# Tuning an antibody Fv against an Erysipelothrix DUF4303 protein

The target is a DUF4303 domain-containing protein from Erysipelothrix, possibly a single domain of it.

Target sequence: MVVSKRTAIANIKKETGLFLEENMKHFIIDNASMEFYAMAVDVNSQNGMLSISLNTDFDFKKKLLQYRIQSQNDQYNQNDAIERLKFTTNEWHYQAFASMCPLNEDLYEHYFSQNFETYLDIITACLIEFKDTEAYDMIPKCDCFSIFCKAEEEPHNISLNRIKRIEDKMVI

Starting antibody Fv: VH: EVQLQQSGVELVRAGSSVKMSCKASGYIFKSHKINWVKQRPGQGLEWIGYNSIGEGDTAYNEKFKGKTTLTVDKSSSTAYMQLRSLTSEDSAVYFCARAEGWFYDDQKVYWGQGTTLTVSS VL: DIQMTQIPSSLSASLGDRVSISCRASQDDELYLNWYQQKPDGTIKLLIYFYDQLSSGVPSRFSGSGSGTDYSLTISNLEQEDIATYFCQQKDSFPATFGGGTKLEIK

Modelled complex:
Amino acid sequence: MVVSKRTAIANIKKETGLFLEENMKHFIIDNASMEFYAMAVDVNSQNGMLSISLNTDFDFKKKLLQYRIQSQNDQYNQNDAIERLKFTTNEWHYQAFASMCPLNEDLYEHYFSQNFETYLDIITACLIEFKDTEAYDMIPKCDCFSIFCKAEEEPHNISLNRIKRIEDKMVI
Amino acid sequence: EVQLQQSGVELVRAGSSVKMSCKASGYIFKSHKINWVKQRPGQGLEWIGYNSIGEGDTAYNEKFKGKTTLTVDKSSSTAYMQLRSLTSEDSAVYFCARAEGWFYDDQKVYWGQGTTLTVSS
Amino acid sequence: DIQMTQIPSSLSASLGDRVSISCRASQDDELYLNWYQQKPDGTIKLLIYFYDQLSSGVPSRFSGSGSGTDYSLTISNLEQEDIATYFCQQKDSFPATFGGGTKLEIK
């Protein structure tokens, strides 16, 4: 193996950090009048691709109304269904507006295809560090603003538990 | 370079409370955590908990939840630990500490010089 | 909580010797394990992070190794400045926990 696992991880952190900072700065310049309730990084388990998404409360409420009108039952009046819709990034207005692979496919397959939770943990740590950047501060945020990474089809509570677990490990 | 300067030696009576400080100098990211560690004479090290300066997050080792309160003054970059209902078991050196980097990254850890607490009857 | 058992509790060796200190975790997991040095004056410094990575500025005579539950710190070519107490520490499982320490003395 030409690249060690430690070197691969260092490259992931560097590339992900640059990706988040540059793309968020560009996005916010174009969307400074908005107010966002969440930022997500979707992580593809097959190739490790990262995709950035954001949503506003206004856009969420529009989508919720659409689903309430189309529904043949009252499911979107129940809090759990509303919460699931709120954090389903495929329904967001600003979904996947930037994407990249921080590690080439061969290295991802070798180190992380059978260890995807470790990859998610690394990306989650990158998001925690991103919170220290000017790009993060530039995001117009509601009081309830949430930032997380998620696997496809992952329930939101799992994504939140991961970020807390990783924050608790970022001690001495 | 980051330095952590702790408050001086404390001699206090059993049953009272004490509050010790840990002042950070140099650049501190708002998400960085100030950790507290206890070392009793002839004993190893025990991790007490952390408080983040910017986010206000705290976490406690369950052993210390009823004994300690961790707070921060963001404007002075100073973390505080208050110990209540002091007994002789609380006599120890208390360290504050902060890490840079994490997990698989190149890690550095900065320690304060320690605050010696002696609890008298 | 993960308990860290450190052996020996004390160690006496001569200048130039090679010594090893072992640290065993109570659970069979790959651990984020650090090694710390506490000098007689009480100051503490990180030697090894992630069980085998040498911290910046630490002499290469220090090395770490291990896997699963068993880890060791090796000091080759002992020097006078190596008089200290050494602690292992895990932070993979909350709360972070330390070994009981190994006091190193040089004859």

Numbering runs sequentially along each chain, without an antibody scheme. Every structure is modelled, and every effect comes from comparing predicted interfaces rather than from measurement.

The starting design holds the target's C-terminal Val171 and Ile172 between its chains. Heavy-chain Tyr50 hydrogen-bonds to target Asp168, heavy-chain Lys30, Ser31 and Glu55 meet target Asp137, Asp132 and Lys131 respectively, and light-chain Asp52 pairs with target Arg6. This design is the first running best.

## Heavy-chain Asp57 to Ser and Tyr104 to Phe

Problem: Make a call on these mutations: keep, cut or indifferent?

Solution: Keep; predicted binding improves, making this the running best. Ser57 removes a negative charge near target Glu167, plausibly easing repulsion. Phe104 retains the tyrosine's contact with target Ile9 and adds Arg6. Either mutation could be responsible.

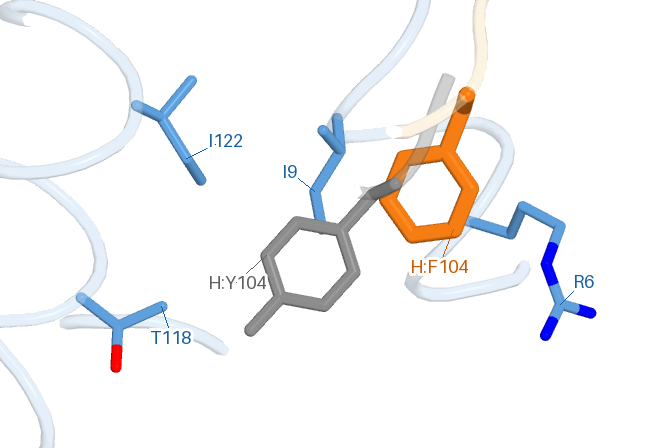
Heavy-chain Tyr104 to Phe, with the old side chain gray, the new one orange, and target Arg6, Ile9 and Ile122 blue. Each close-up shows one of several predicted models, with close polar atoms joined by dashes; the text counts only contacts that most of the models share.

## Heavy-chain Phe29 to Lys

Problem: How would you characterise this mutation's impact on the bound state?

Solution: The modelled bound state is stabilised, and Lys29 carries forward. Both side chains rest against target Asp132, so contacts alone do not explain the gain. A positive charge may suit this acidic neighbour, although no salt bridge appears.

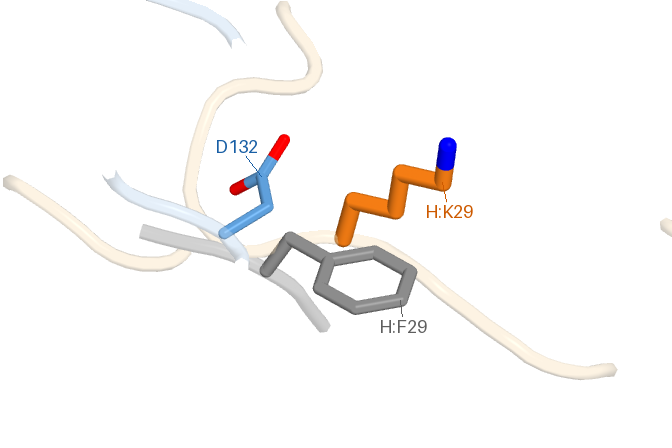
Heavy-chain Phe29 to Lys beside target Asp132.

## Heavy-chain Lys30 to His and Ser31 to Arg

Problem: Is there any binding penalty from this pair?

Solution: Yes, a large predicted penalty, so the running best stands. Lys30 formed a salt bridge with target Asp137 and hydrogen bonds with Lys131 and Asp132; histidine holds none of them. Arg31 trades serine's hydrogen bonds to target Asp132 for a salt bridge and reaches Lys131, apparently without compensating.

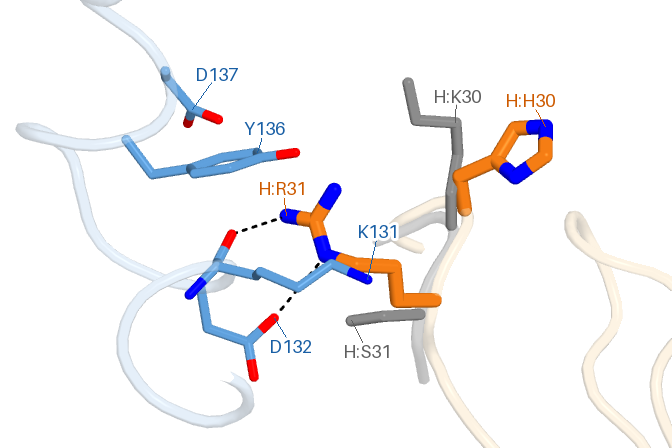
Heavy-chain Lys30 to His and Ser31 to Arg near target Lys131, Asp132 and Asp137, with the old binder overlaid on the new pose.

## Heavy-chain Phe103 to Leu and Phe104 to Tyr

Problem: Should these mutations be kept or cut, or do they not matter?

Solution: Keep; predicted binding improves, and both join the running best. Position 103 still touches target Ile9 and Ile122, and position 104 still touches Arg6 and Ile9. These unchanged contacts leave the gain unexplained.

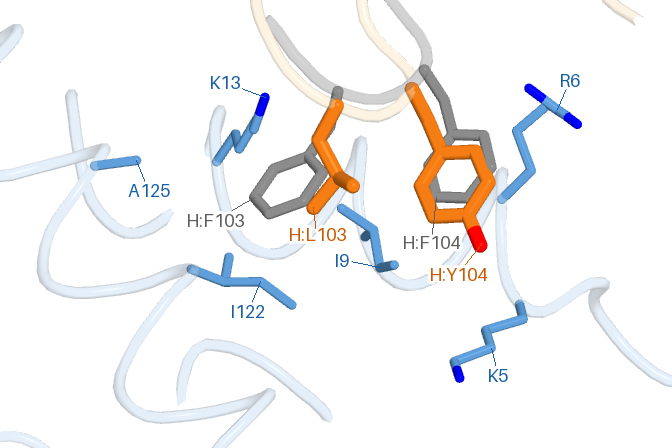
Heavy-chain Phe103 to Leu and Phe104 to Tyr near target Arg6, Ile9 and Ile122.

## Heavy-chain Ser31 to Thr and Gly54 to Leu

Problem: What does this pair do to the bound state?

Solution: The bound state is predicted to be stabilised, giving a new running best. Thr31 preserves serine's hydrogen bonds to target Asp132 and, with its extra methyl, also nestles against Ile128 and Asp132. Position 54 has no lasting contact either way, though an indirect contribution is possible. Elsewhere, heavy-chain Lys33 gains a bond to target Met170's backbone, while heavy-chain Leu103 loosens its hold.

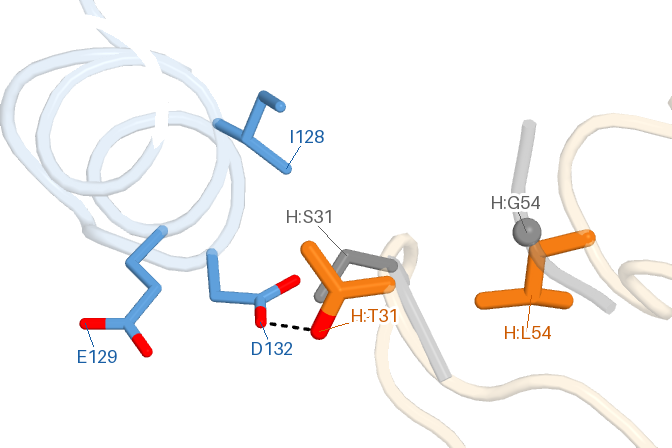
Heavy-chain Ser31 to Thr and Gly54 to Leu, with target Ile128, Glu129 and Asp132.

## Light-chain Phe50 to Asn and Phe94 to Arg

Problem: Does binding pay a penalty for these mutations?

Solution: Yes, a predicted penalty; neither is kept. Asn50 gives up the ring's contact with target Arg6. Arg94 replaces packing against target Asp168 with a salt bridge, but sits near the like-charged Lys164. The pose shifts, and heavy-chain Lys33 loses its backbone bonds to target Glu167 and Met170.

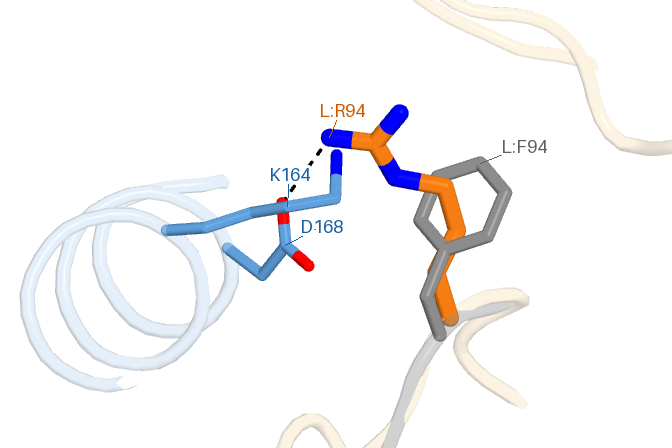
Light-chain Phe94 to Arg near target Lys164 and Asp168, with the old binder overlaid on the new pose.

## Heavy-chain Lys29 to Ser and Leu103 to Phe

Problem: What is your call here: keep, cut or indifferent?

Solution: Cut; predicted binding worsens. Ser29 hydrogen-bonds to target Asp132 but lacks lysine's charge. Phe103 reaches target Ile122, whereas leucine only grazed Ile9 and Lys13. Those additions may not offset the lost charge and a lost bond between heavy-chain Asn35 and target Ile172.

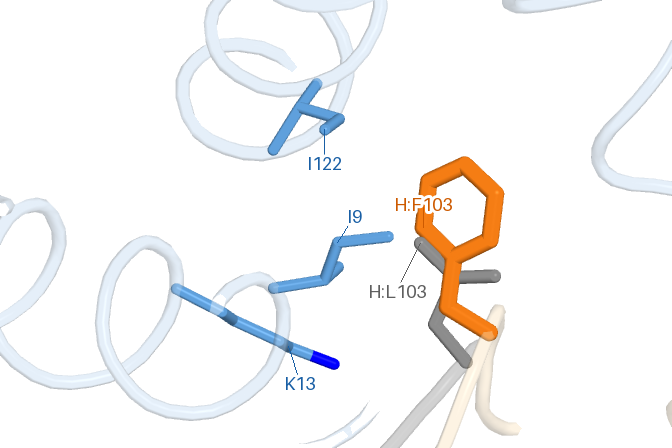
Heavy-chain Leu103 to Phe among target Ile9, Lys13 and Ile122.

## Heavy-chain Tyr50 to Leu and Leu103 to Pro

Problem: How does the bound state respond?

Solution: The modelled bound state is strongly destabilised, and the variant is dropped. No reliable pose emerges, so new contacts cannot be read. Leucine cannot reproduce Tyr50's hydrogen bond to target Asp168, and proline may distort CDR-H3; either could contribute.

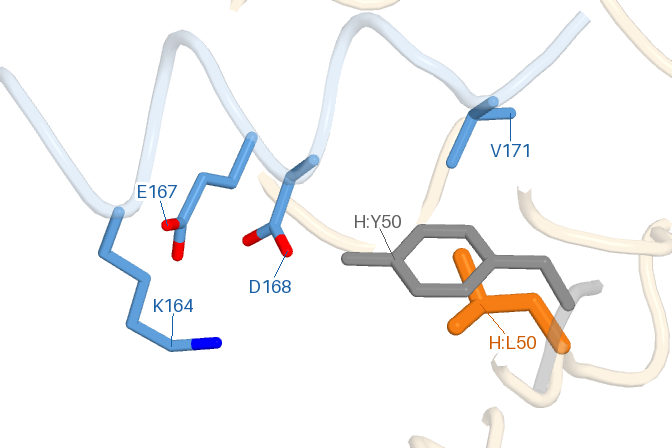
Heavy-chain Tyr50 to Leu, with target Asp168 and Val171.

## Heavy-chain Thr31 to Asn and Asn35 to Met

Problem: Would you expect a binding penalty?

Solution: Yes, a large one is predicted, and both mutations are discarded. The model cannot place this variant with confidence. Asn31 may disturb threonine's fit against target Ile128 and Asp132, while methionine lacks the amide through which Asn35 bonded to target Ile172's backbone.

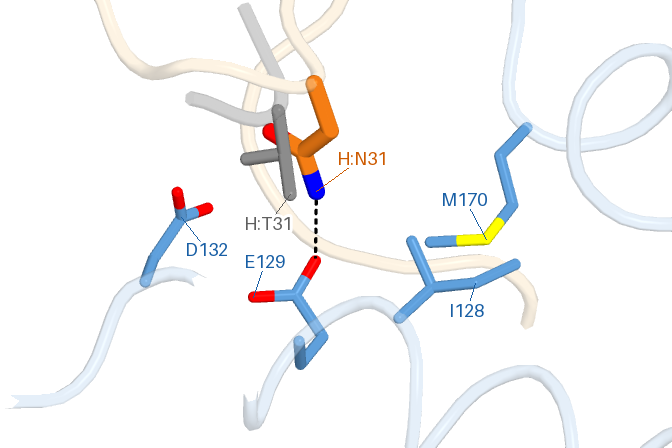
Heavy-chain Thr31 to Asn, with target Ile128, Glu129 and Asp132.

## Heavy-chain Tyr50 to Asn

Problem: Is this mutation one to keep, cut or shrug at?

Solution: Cut; predicted binding worsens sharply. Tyrosine hydrogen-bonded to target Asp168 and lay against both it and Val171, while asparagine only brushes Val171. Heavy-chain Lys33 also loses its bonds to the target backbone. This lone mutation suggests that polarity cannot substitute for tyrosine's reach and ring.

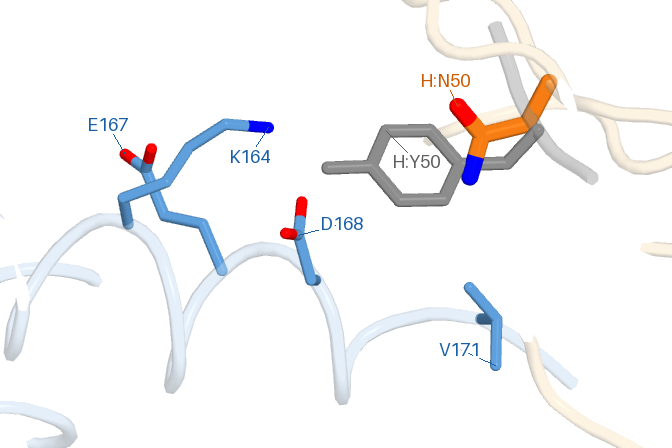
Heavy-chain Tyr50 to Asn near target Asp168 and Val171.

## Heavy-chain Thr31 to Gly and Tyr50 to Trp

Problem: How would you describe the effect on the bound state?

Solution: It is strongly destabilised in the model, so the running best stays. Gly31 retains only its backbone bond to target Asp132. Trp50 covers target Glu167, Asp168 and Val171, but bonds to Asp168's backbone instead of its side chain. Broader coverage apparently cannot make up for the side-chain bonds lost at the two positions.

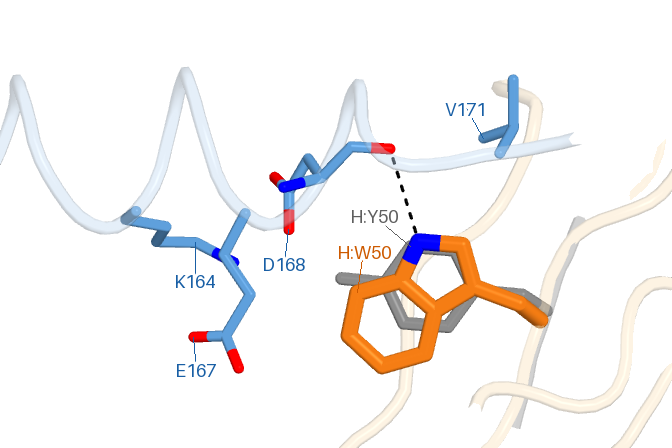
Heavy-chain Tyr50 to Trp near target Glu167, Asp168 and Val171.

## Heavy-chain Tyr50 to Phe and Ala59 to Val

Problem: Is there a binding cost to this pair?

Solution: Yes, a large predicted cost; neither carries forward. Phe50 still touches target Val171 but loses Asp168. Val59 now presses against that aspartate, which alanine only skimmed. The missing hydroxyl is a likely cause, though placing valine beside a charge may also hurt.

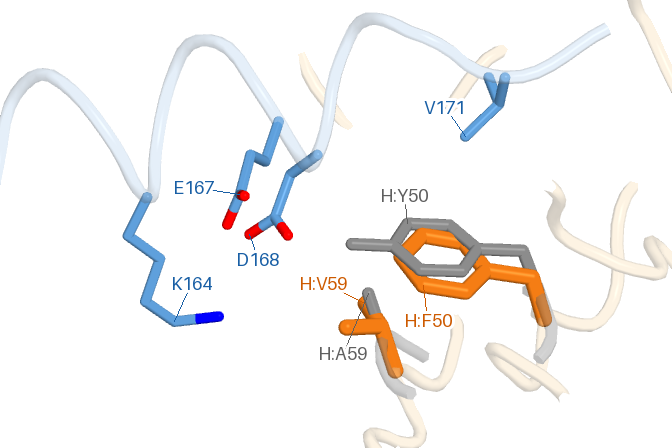
Heavy-chain Tyr50 to Phe and Ala59 to Val around target Lys164, Asp168 and Val171.

## Heavy-chain Glu55 to Pro and light-chain Phe94 to Leu

Problem: Would you keep these mutations, cut them or be indifferent?

Solution: Cut; predicted binding falls steeply. Pro55 removes a like charge near target Glu167, but forfeits the salt bridge to Lys131 and may strain CDR-H2. Light-chain Leu94 touches target Asp168, as phenylalanine did. Heavy-chain Lys33 again loses its bonds to the target backbone.

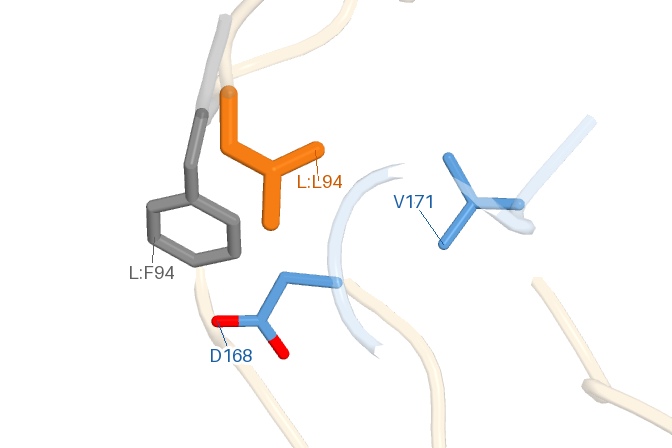
Light-chain Phe94 to Leu beside target Asp168 and Val171.

## Heavy-chain Tyr104 to Leu and light-chain Ala96 to Phe

Problem: Where do these mutations leave the bound state?

Solution: It is predicted to be destabilised, and the variant is set aside. Leu104 contacts target Arg6, Ile9 and Ala10, where tyrosine only grazed Ala10 and Lys13. Phe96 turns a faint touch on target Val171 into contact with it and Lys169. However, light-chain Lys91 loses its packing against target Val171 and light-chain Phe94 leaves Asp168, suggesting crowding.

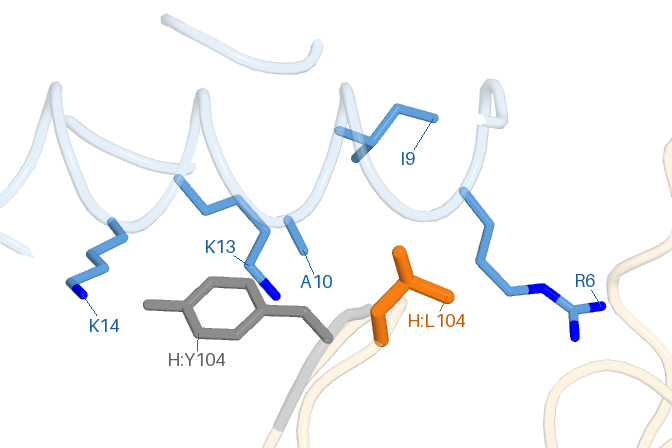
Heavy-chain Tyr104 to Leu near target Arg6, Ile9 and Ala10.

## The resulting design

The overall best is the variant that introduces Thr31 and Leu54: VH: EVQLQQSGVELVRAGSSVKMSCKASGYIKKTHKINWVKQRPGQGLEWIGYNSILEGSTAYNEKFKGKTTLTVDKSSSTAYMQLRSLTSEDSAVYFCARAEGWLYDDQKVYWGQGTTLTVSS VL: DIQMTQIPSSLSASLGDRVSISCRASQDDELYLNWYQQKPDGTIKLLIYFYDQLSSGVPSRFSGSGSGTDYSLTISNLEQEDIATYFCQQKDSFPATFGGGTKLEIK

It also carries heavy-chain Lys29, Ser57 and Leu103, with Tyr104 restored and the light chain unchanged. Its modelled interface is confident, and its predicted binding is far better than the start's.

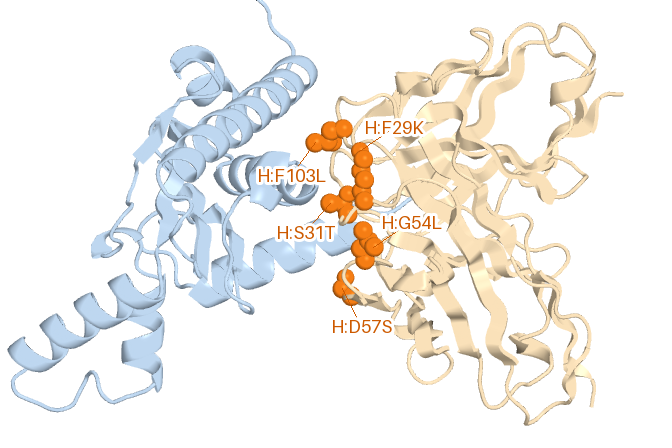
The final complex, with the target pale blue, the binder pale orange and side chains that differ from the start as orange spheres.

## What this target wants

The predictions favor a pocket around target Val171 and Ile172, lined by heavy-chain Trp47, Ala97, Ala99, Val109 and Trp111. Heavy-chain Lys33 and Asn35 and light-chain Gln89 and Lys91 supply hydrogen bonds to the backbone of the target's C-terminal stretch. At heavy-chain position 50 they favor tyrosine, whose ring and hydroxyl serve target Val171 and Asp168 together; every variant replacing it fares far worse.

Around target Asp132 and Asp137, they favor lysines at heavy-chain positions 29 and 30 and a small hydroxyl side chain at 31, with threonine in the best design. They also support keeping heavy-chain Glu55 opposite target Lys131, and light-chain Phe50 and Phe94 against target Arg6 and Asp168.

Features to avoid, though each is changed only alongside another mutation, are acid at heavy-chain position 57, arginine at light-chain 94, bulk at light-chain 96 and proline at heavy-chain 55 or 103. Extra contacts alone do not ensure better predicted binding, especially when they come at the expense of established ones.